Interviewer: What is the target?

Designer: A bacterial protein containing a DnaB-like helicase N-terminal domain. The site is a largely helical surface mixing hydrophobic and polar side chains.

Interviewer: The target sequence is LAEVSELRVQPQDLLAEQAVLGSIFISPEKLIMVREFISPDDFYKYSHKVIFRAMITLADRNDAIDAATV

Our starting design, a 92-residue minibinder, is QRLLNMTIKEAAELAKTSPKSVQYAVAVIINKRHIKVLEELLAEAEAEAGGGDEEILEVVKDVKFFLEIAKESGKYYRKRLAEELAKEAAAQ

Folding the sequences together gives this model.
Amino acid sequence: LAEVSELRVQPQDLLAEQAVLGSIFISPEKLIMVREFISPDDFYKYSHKVIFRAMITLADRNDAIDAATV
Amino acid sequence: QRLLNMTIKEAAELAKTSPKSVQYAVAVIINKRHIKVLEELLAEAEAEAGGGDEEILEVVKDVKFFLEIAKESGKYYRKRLAEELAKEAAAQ
């Protein structure tokens, strides 16, 4: 018997979440397109929610080239 | 000039019709911002991990995982940019 809280979650959905996030970091421009279809709440894993939310939140504040990052 | 009002989203769209050197330069810029986001998130999560919260520890683990991917991607795009700029210089 393994960890109780994680045994009832099948990893195939988590692998898909990991692949989506990984593809953004491999191809940085994809965040622009992905955020049109996916919100942080669409991720099951808490860490993935936090990471995606941070990406879209901070990217929005830094979207303007040289203007928002002072 | 309106450059200061251009978002990264608008710059990325413009880059799609641009030379490869511009496309790679935009990727480098966006990649740097992704790394900054992950590094800031990692610092926050590590500061909070001292409490032993399992969800926070998982955030630290996953952020480190994606940060390594972003750093490797950055190396790739910087290499490709340098190669394209050299080709453009040689063509002149």

What kind of evidence do we have?

Designer: All structures and changes in binding are computed, not measured. Each variant is compared with the parent, the best design so far.

Interviewer: Binder H34, in helix 2, touches target F25, P28 and M55. H34->M: keep or toss?

Designer: Keep; predicted binding improves, making this the parent. Methionine retains those contacts and adds target L31 and L58. A flexible, nonpolar chain probably suits this hydrophobic patch better than a polar ring.

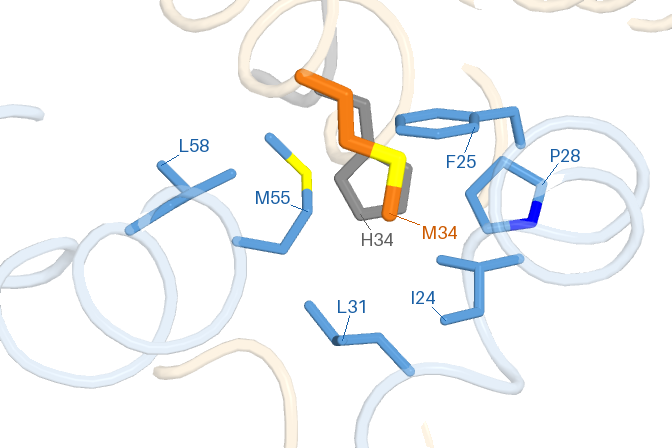
H34->M by target F25, P28, L31, M55 and L58, with the old side chain gray, the new orange and the target blue. In every panel, a dashed line is a polar contact in that particular model; some don't hold up in repeat predictions, and the text doesn't count them.

Interviewer: Binder L4 grazes target A67, while R33 meets target L58 and A70 meets target F25. Would L4->V, R33->F and A70->E hurt binding?

Designer: Yes, they're predicted to hurt badly. No reliable pose emerges. Putting a charge against target F25 could be costly, but no substitution is isolated.

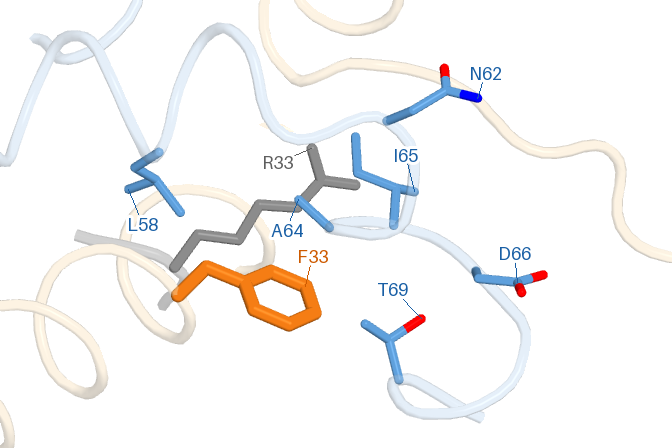
R33->F near target L58, N62 and I65.

Interviewer: Binder V59, in helix 3, touches target Y46, S47 and V50. Sort V59->Y: stronger, weaker or no change?

Designer: Weaker, by prediction. Tyrosine loses target Y46, and binder L41 loses target V50 and I51. The large ring may crowd the neighboring helix.

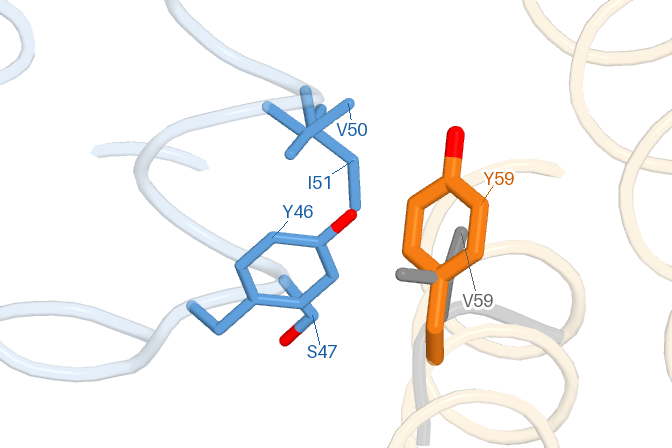
V59->Y near target Y46, S47 and V50.

Interviewer: Binder N5 and E40 lack steady contacts; F66 touches target Q18, L21, G22, F25 and I51. Keep or toss N5->Y, E40->D and F66->L?

Designer: Either; predicted binding is about the same, so the parent stays. Leucine gives up target Q18 and G22. Tyrosine reaches target A64, and the binder's opening loop gains backbone hydrogen bonds, perhaps compensating.

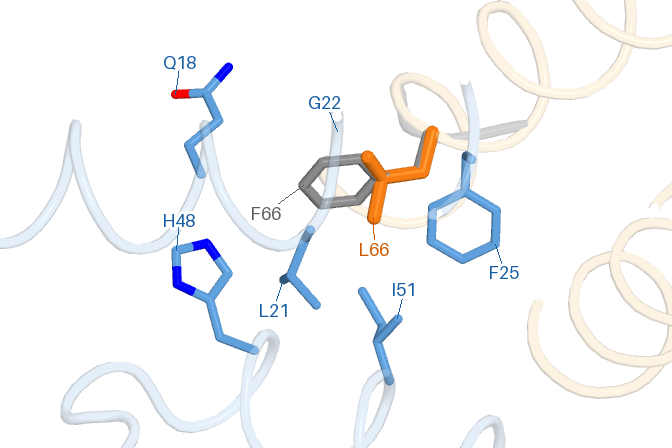
F66->L near target Q18, L21, G22 and F25.

Interviewer: Binder I8 touches target I32 and L58, N31 brushes target F25 and P28, and E58 forms a salt bridge with target K45. Would I8->V, N31->L and E58->D hurt?

Designer: No, they should help, and all carry forward. Valine meets target L58 and A59, leucine settles against target F25 and P28, and aspartate touches target K45 without the bridge. Better hydrophobic cover is a plausible reason, though credit is shared.

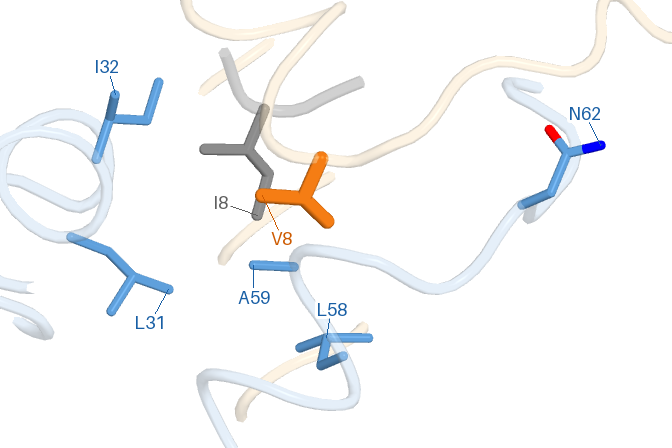
I8->V near target I32, L58 and A59.

Interviewer: Binder N5 skims target N62 and A64, R33 touches target L58, and F66 sits by target Q18 and F25. Which bin for N5->S, R33->Q and F66->Y?

Designer: No predicted change. Serine makes no lasting contact, glutamine holds target L58, and tyrosine keeps phenylalanine's partners except target Q18. Retaining a ring probably preserves most of the fit.

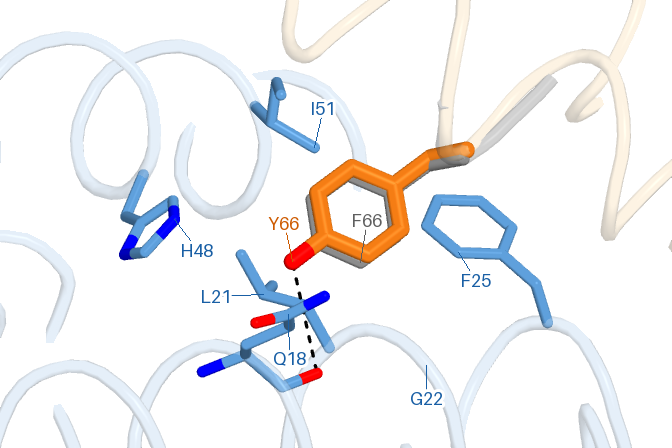
F66->Y near target Q18, L21, F25 and I51.

Interviewer: Binder V63, in helix 3, rests against target I51. Keep or toss V63->Y?

Designer: Toss; modelled binding worsens. Tyrosine adds target S47, but the pose shifts and binder V8 loses target L58 and A59. The ring is probably too bulky here.

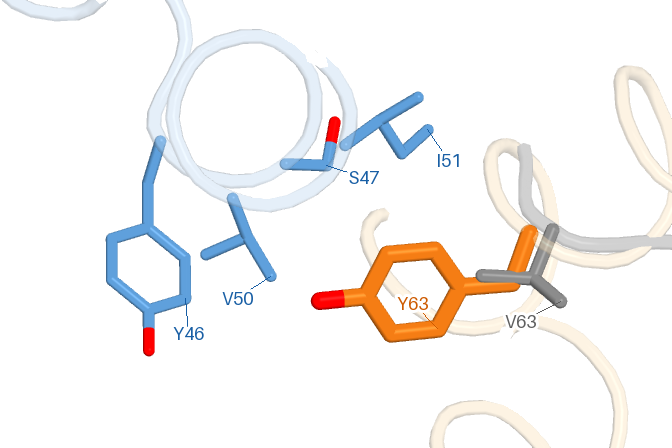
V63->Y near target S47 and I51, with the old binder overlaid on the new pose.

Interviewer: Binder T17 has no steady partner, L31 covers target F25 and P28, and D58 touches target K45. Would T17->N, L31->N and D58->S hurt?

Designer: Yes, that's the prediction. Asparagine 31 and serine 58 make only glancing contact, and N17 makes no steady contact. Losing hydrophobic cover or the negative charge near the target's lysine could explain it.

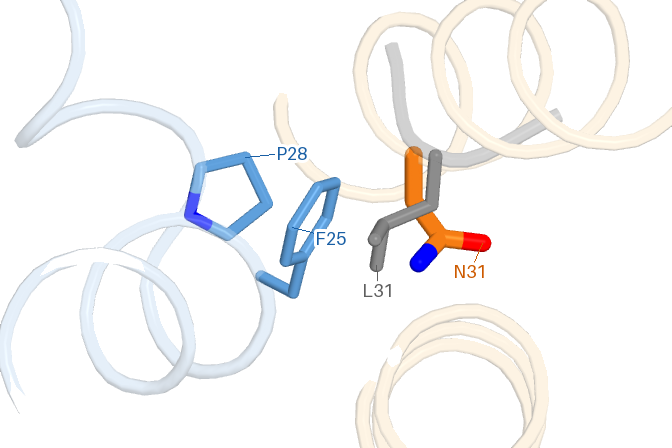
L31->N beside target F25 and P28.

Interviewer: Binder E55, in helix 3, touches target Y46. Which bin for E55->D?

Designer: No change is expected. Aspartate keeps the charge and the contact, so the extra length seems dispensable.

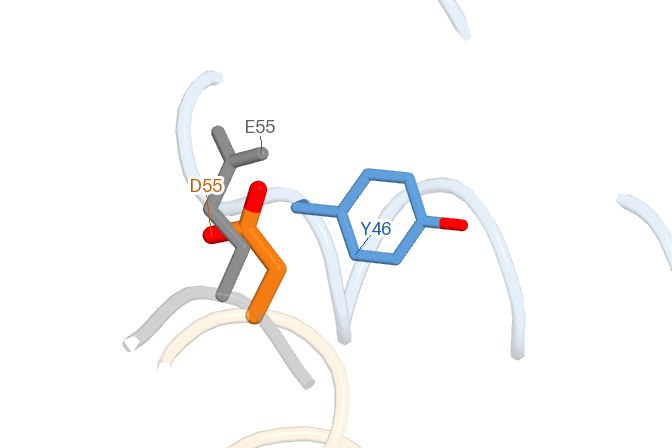
E55->D beside target Y46.

Interviewer: Binder I29, in helix 2, touches target I65. Keep or toss I29->L?

Designer: Either; computed binding is essentially unaffected, and the parent stays. Leucine, similarly sized and nonpolar, still meets target I65.

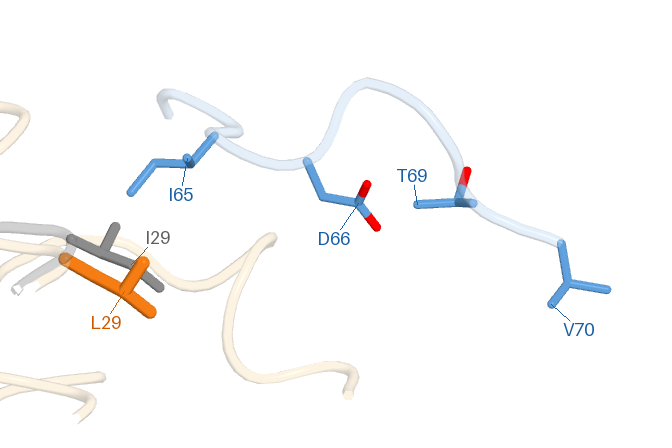
I29->L near target I65.

Interviewer: Binder L31 lies against target F25 and P28, F65 touches target Q18, and L81 has no steady contact. Would L31->Y, F65->D and L81->E hurt?

Designer: Yes, they should. Tyrosine hydrogen-bonds to the backbone of target F25 and I26, but binder S73 and Y77 lose their bonds to target I26, suggesting competition. Neither new acid holds a contact, and they may share the blame.

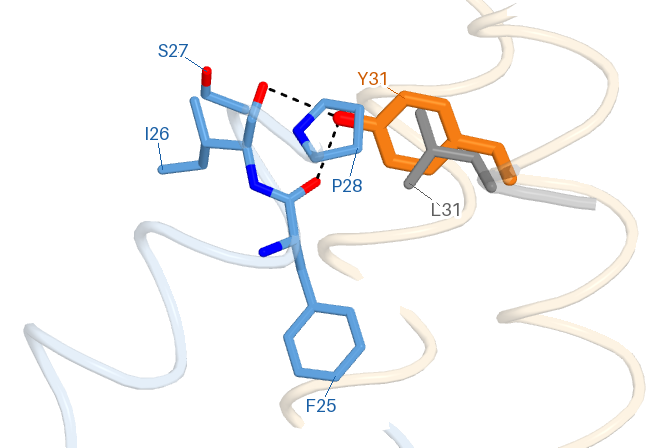
L31->Y near target F25, I26 and P28.

Interviewer: Binder R2 has no steady partner, T7 touches target R61 and N62, and F66 has its usual neighbors, including target Q18. Sort R2->K, T7->S and F66->Y.

Designer: Predicted weaker. Lysine finds no partner, serine loses target R61, tyrosine loses target Q18, and binder M34 loses target L58. F66->Y appeared in a neutral variant earlier, so I can't blame it alone.

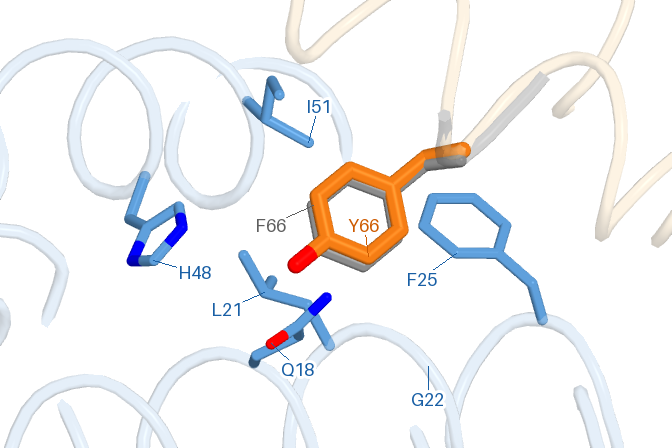
F66->Y near target Q18, G22 and F25.

Interviewer: Binder K32, in helix 2, makes no lasting target contact. Keep or toss K32->E?

Designer: Either; the prediction hardly moves, so the parent stands. Glutamate has no partner either, probably why reversing the charge is tolerated.

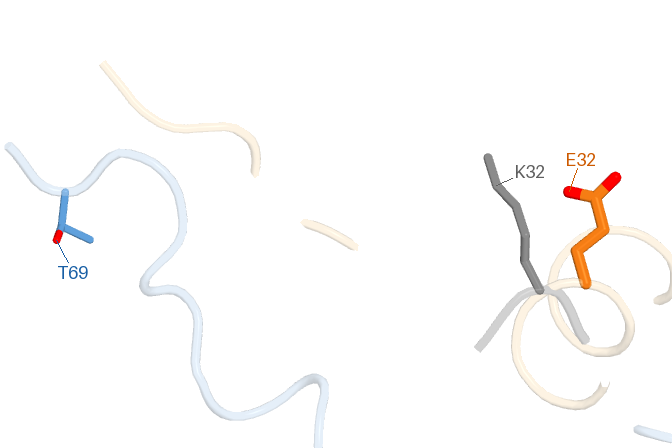
K32->E near target T69.

Interviewer: Binder L4 shares a backbone hydrogen bond with target I65, M6 touches that residue too, and F66 spans target Q18 to I51. Would L4->M, M6->K and F66->L hurt?

Designer: Yes, predicted binding falls. The pose shifts: methionine 4 moves to target E29 and I32, lysine loses target I65, and leucine drops target Q18 and G22. F66->L was tolerated in other company, so the rearranged loop may matter.

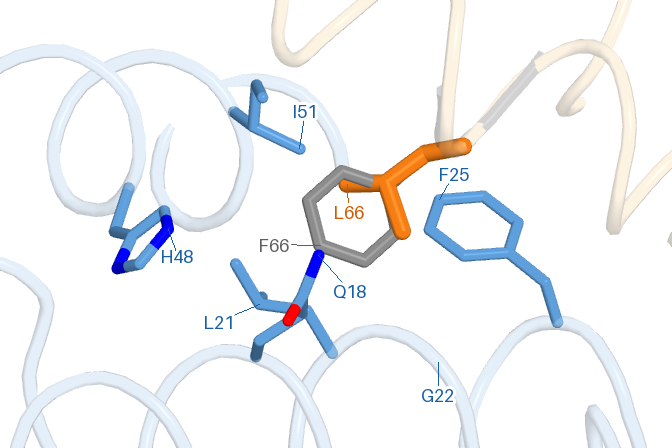
F66->L near target L21, F25 and I51.

Interviewer: Binder L4 has that backbone bond, V63 meets target I51, and F66 lies by target L21 and F25. Which bin for L4->W, V63->L and F66->Q?

Designer: Far weaker, in the model, with no trustworthy pose. Polar glutamine in a hydrophobic patch is suspect, as is added bulk at 63, but their effects can't be separated.

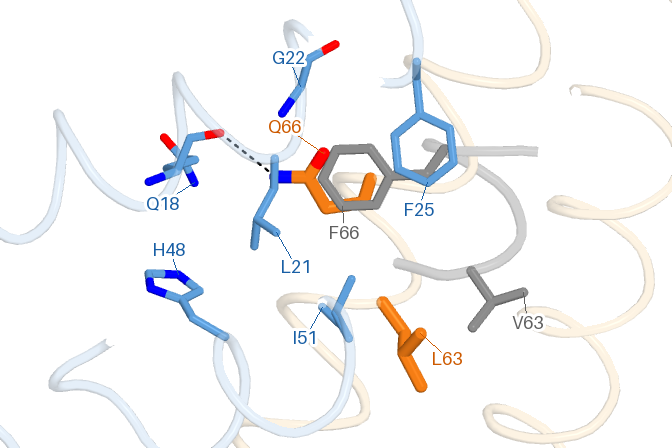
F66->Q and V63->L near target L21, F25 and I51.

Interviewer: Binder V37 touches target M55 and L58, E55 meets target Y46, and V63 meets target I51. Keep or toss V37->L, E55->D and V63->G?

Designer: Toss; predicted binding worsens. Leucine trades target M55 for A54, glycine scarcely reaches target I51, and binder M34 and L38 lose target M55. Aspartate keeps its contact and was neutral alone, pointing toward the valine replacements. Glycine may also loosen the helix.

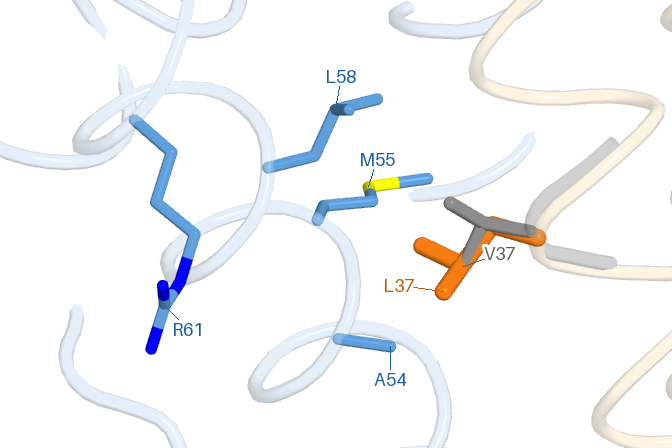
V37->L near target A54, M55 and L58.

Interviewer: Binder L4 bonds to the backbone of target I65, A11 grazes that residue, and E55 touches target Y46. Would L4->G, A11->L and E55->D hurt?

Designer: No, they should help, and this becomes the parent. Neither G4 nor L11 holds a target contact, and aspartate stays on target Y46. Binder V8 gains target I32, and V37 gains target A54. The effect may be indirect; the substituted residues' contacts don't explain it.

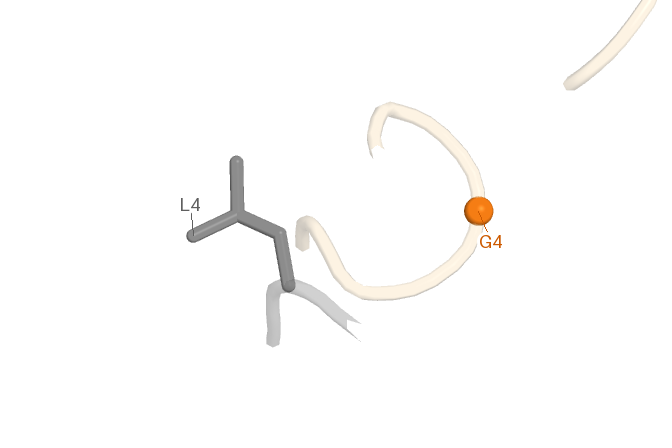
L4->G, with the old binder overlaid on the new pose and no target residue close enough to draw.

Interviewer: In this parent, binder I29 has no steady contact. Sort I29->L.

Designer: Weaker, as modelled. Leucine has no partner either, though binder A12 loses target I32. The cause is unclear, but a substitution that is neutral in one parent needn't be in another.

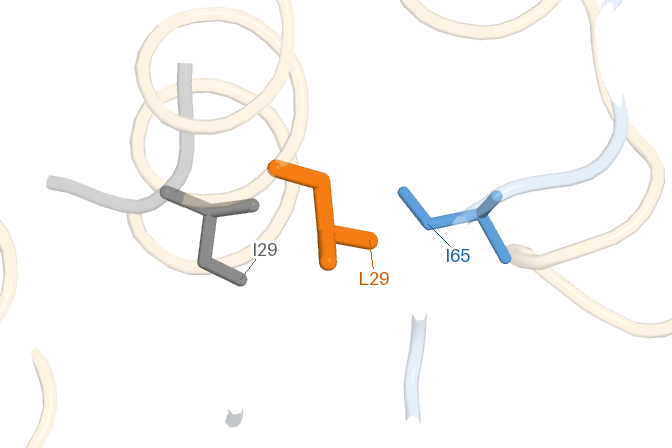
I29->L near target I65.

Interviewer: Binder N5 and S18 lack steady contacts, and A27 touches target P28. Keep or toss N5->K, S18->G and A27->R?

Designer: Either; predicted binding holds level, so the parent remains. Arginine adds a salt bridge with target E29, lysine reaches target A64, and glycine stays unpartnered. Binder V8 loses target I32 and Y77 loses target P28, perhaps offsetting the gains.

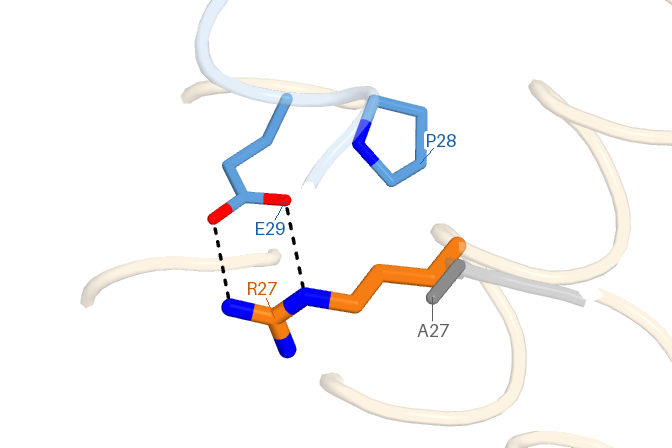
A27->R beside target P28 and E29.

Interviewer: Which design comes out best?

Designer: The one combining L4->G, I8->V, A11->L, N31->L, H34->M, E55->D and E58->D. It is predicted to bind far better than the start, with a confidently modelled interface.

Its sequence is QRLGNMTVKELAELAKTSPKSVQYAVAVIILKRMIKVLEELLAEAEAEAGGGDEDILDVVKDVKFFLEIAKESGKYYRKRLAEELAKEAAAQ

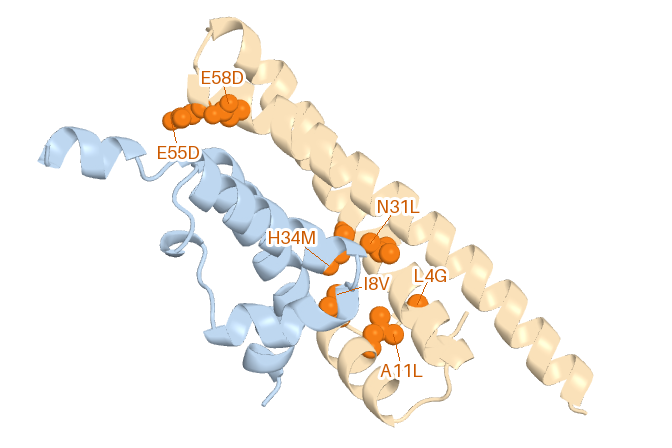
The final complex, with the target pale blue, the binder pale orange and the changed side chains as orange spheres.

Interviewer: So what does this target want from a binder?

Designer: The predictions favor nonpolar cover over target F25, P28, I51, M55 and L58. Binder M34 has the clearest individual support, alongside L31, V37, L38, L41 and F66. Tyrosine or leucine at 66 is tolerated in some combinations. Binder V8 extends the cover to target I32 and A59.

Around that core, the favored design places binder D62 against target K45 and S47, with D58 also by the lysine, while binder S73 and Y77 hydrogen-bond to the target backbone around I26.

The predictions favor compact valines at binder 59 and 63, where tyrosine fares worse. They also suggest, less firmly because the substitutions came in groups, avoiding glycine at 63, polar replacements at 31, 66 and 70, and anything that displaces those backbone hydrogen bonds.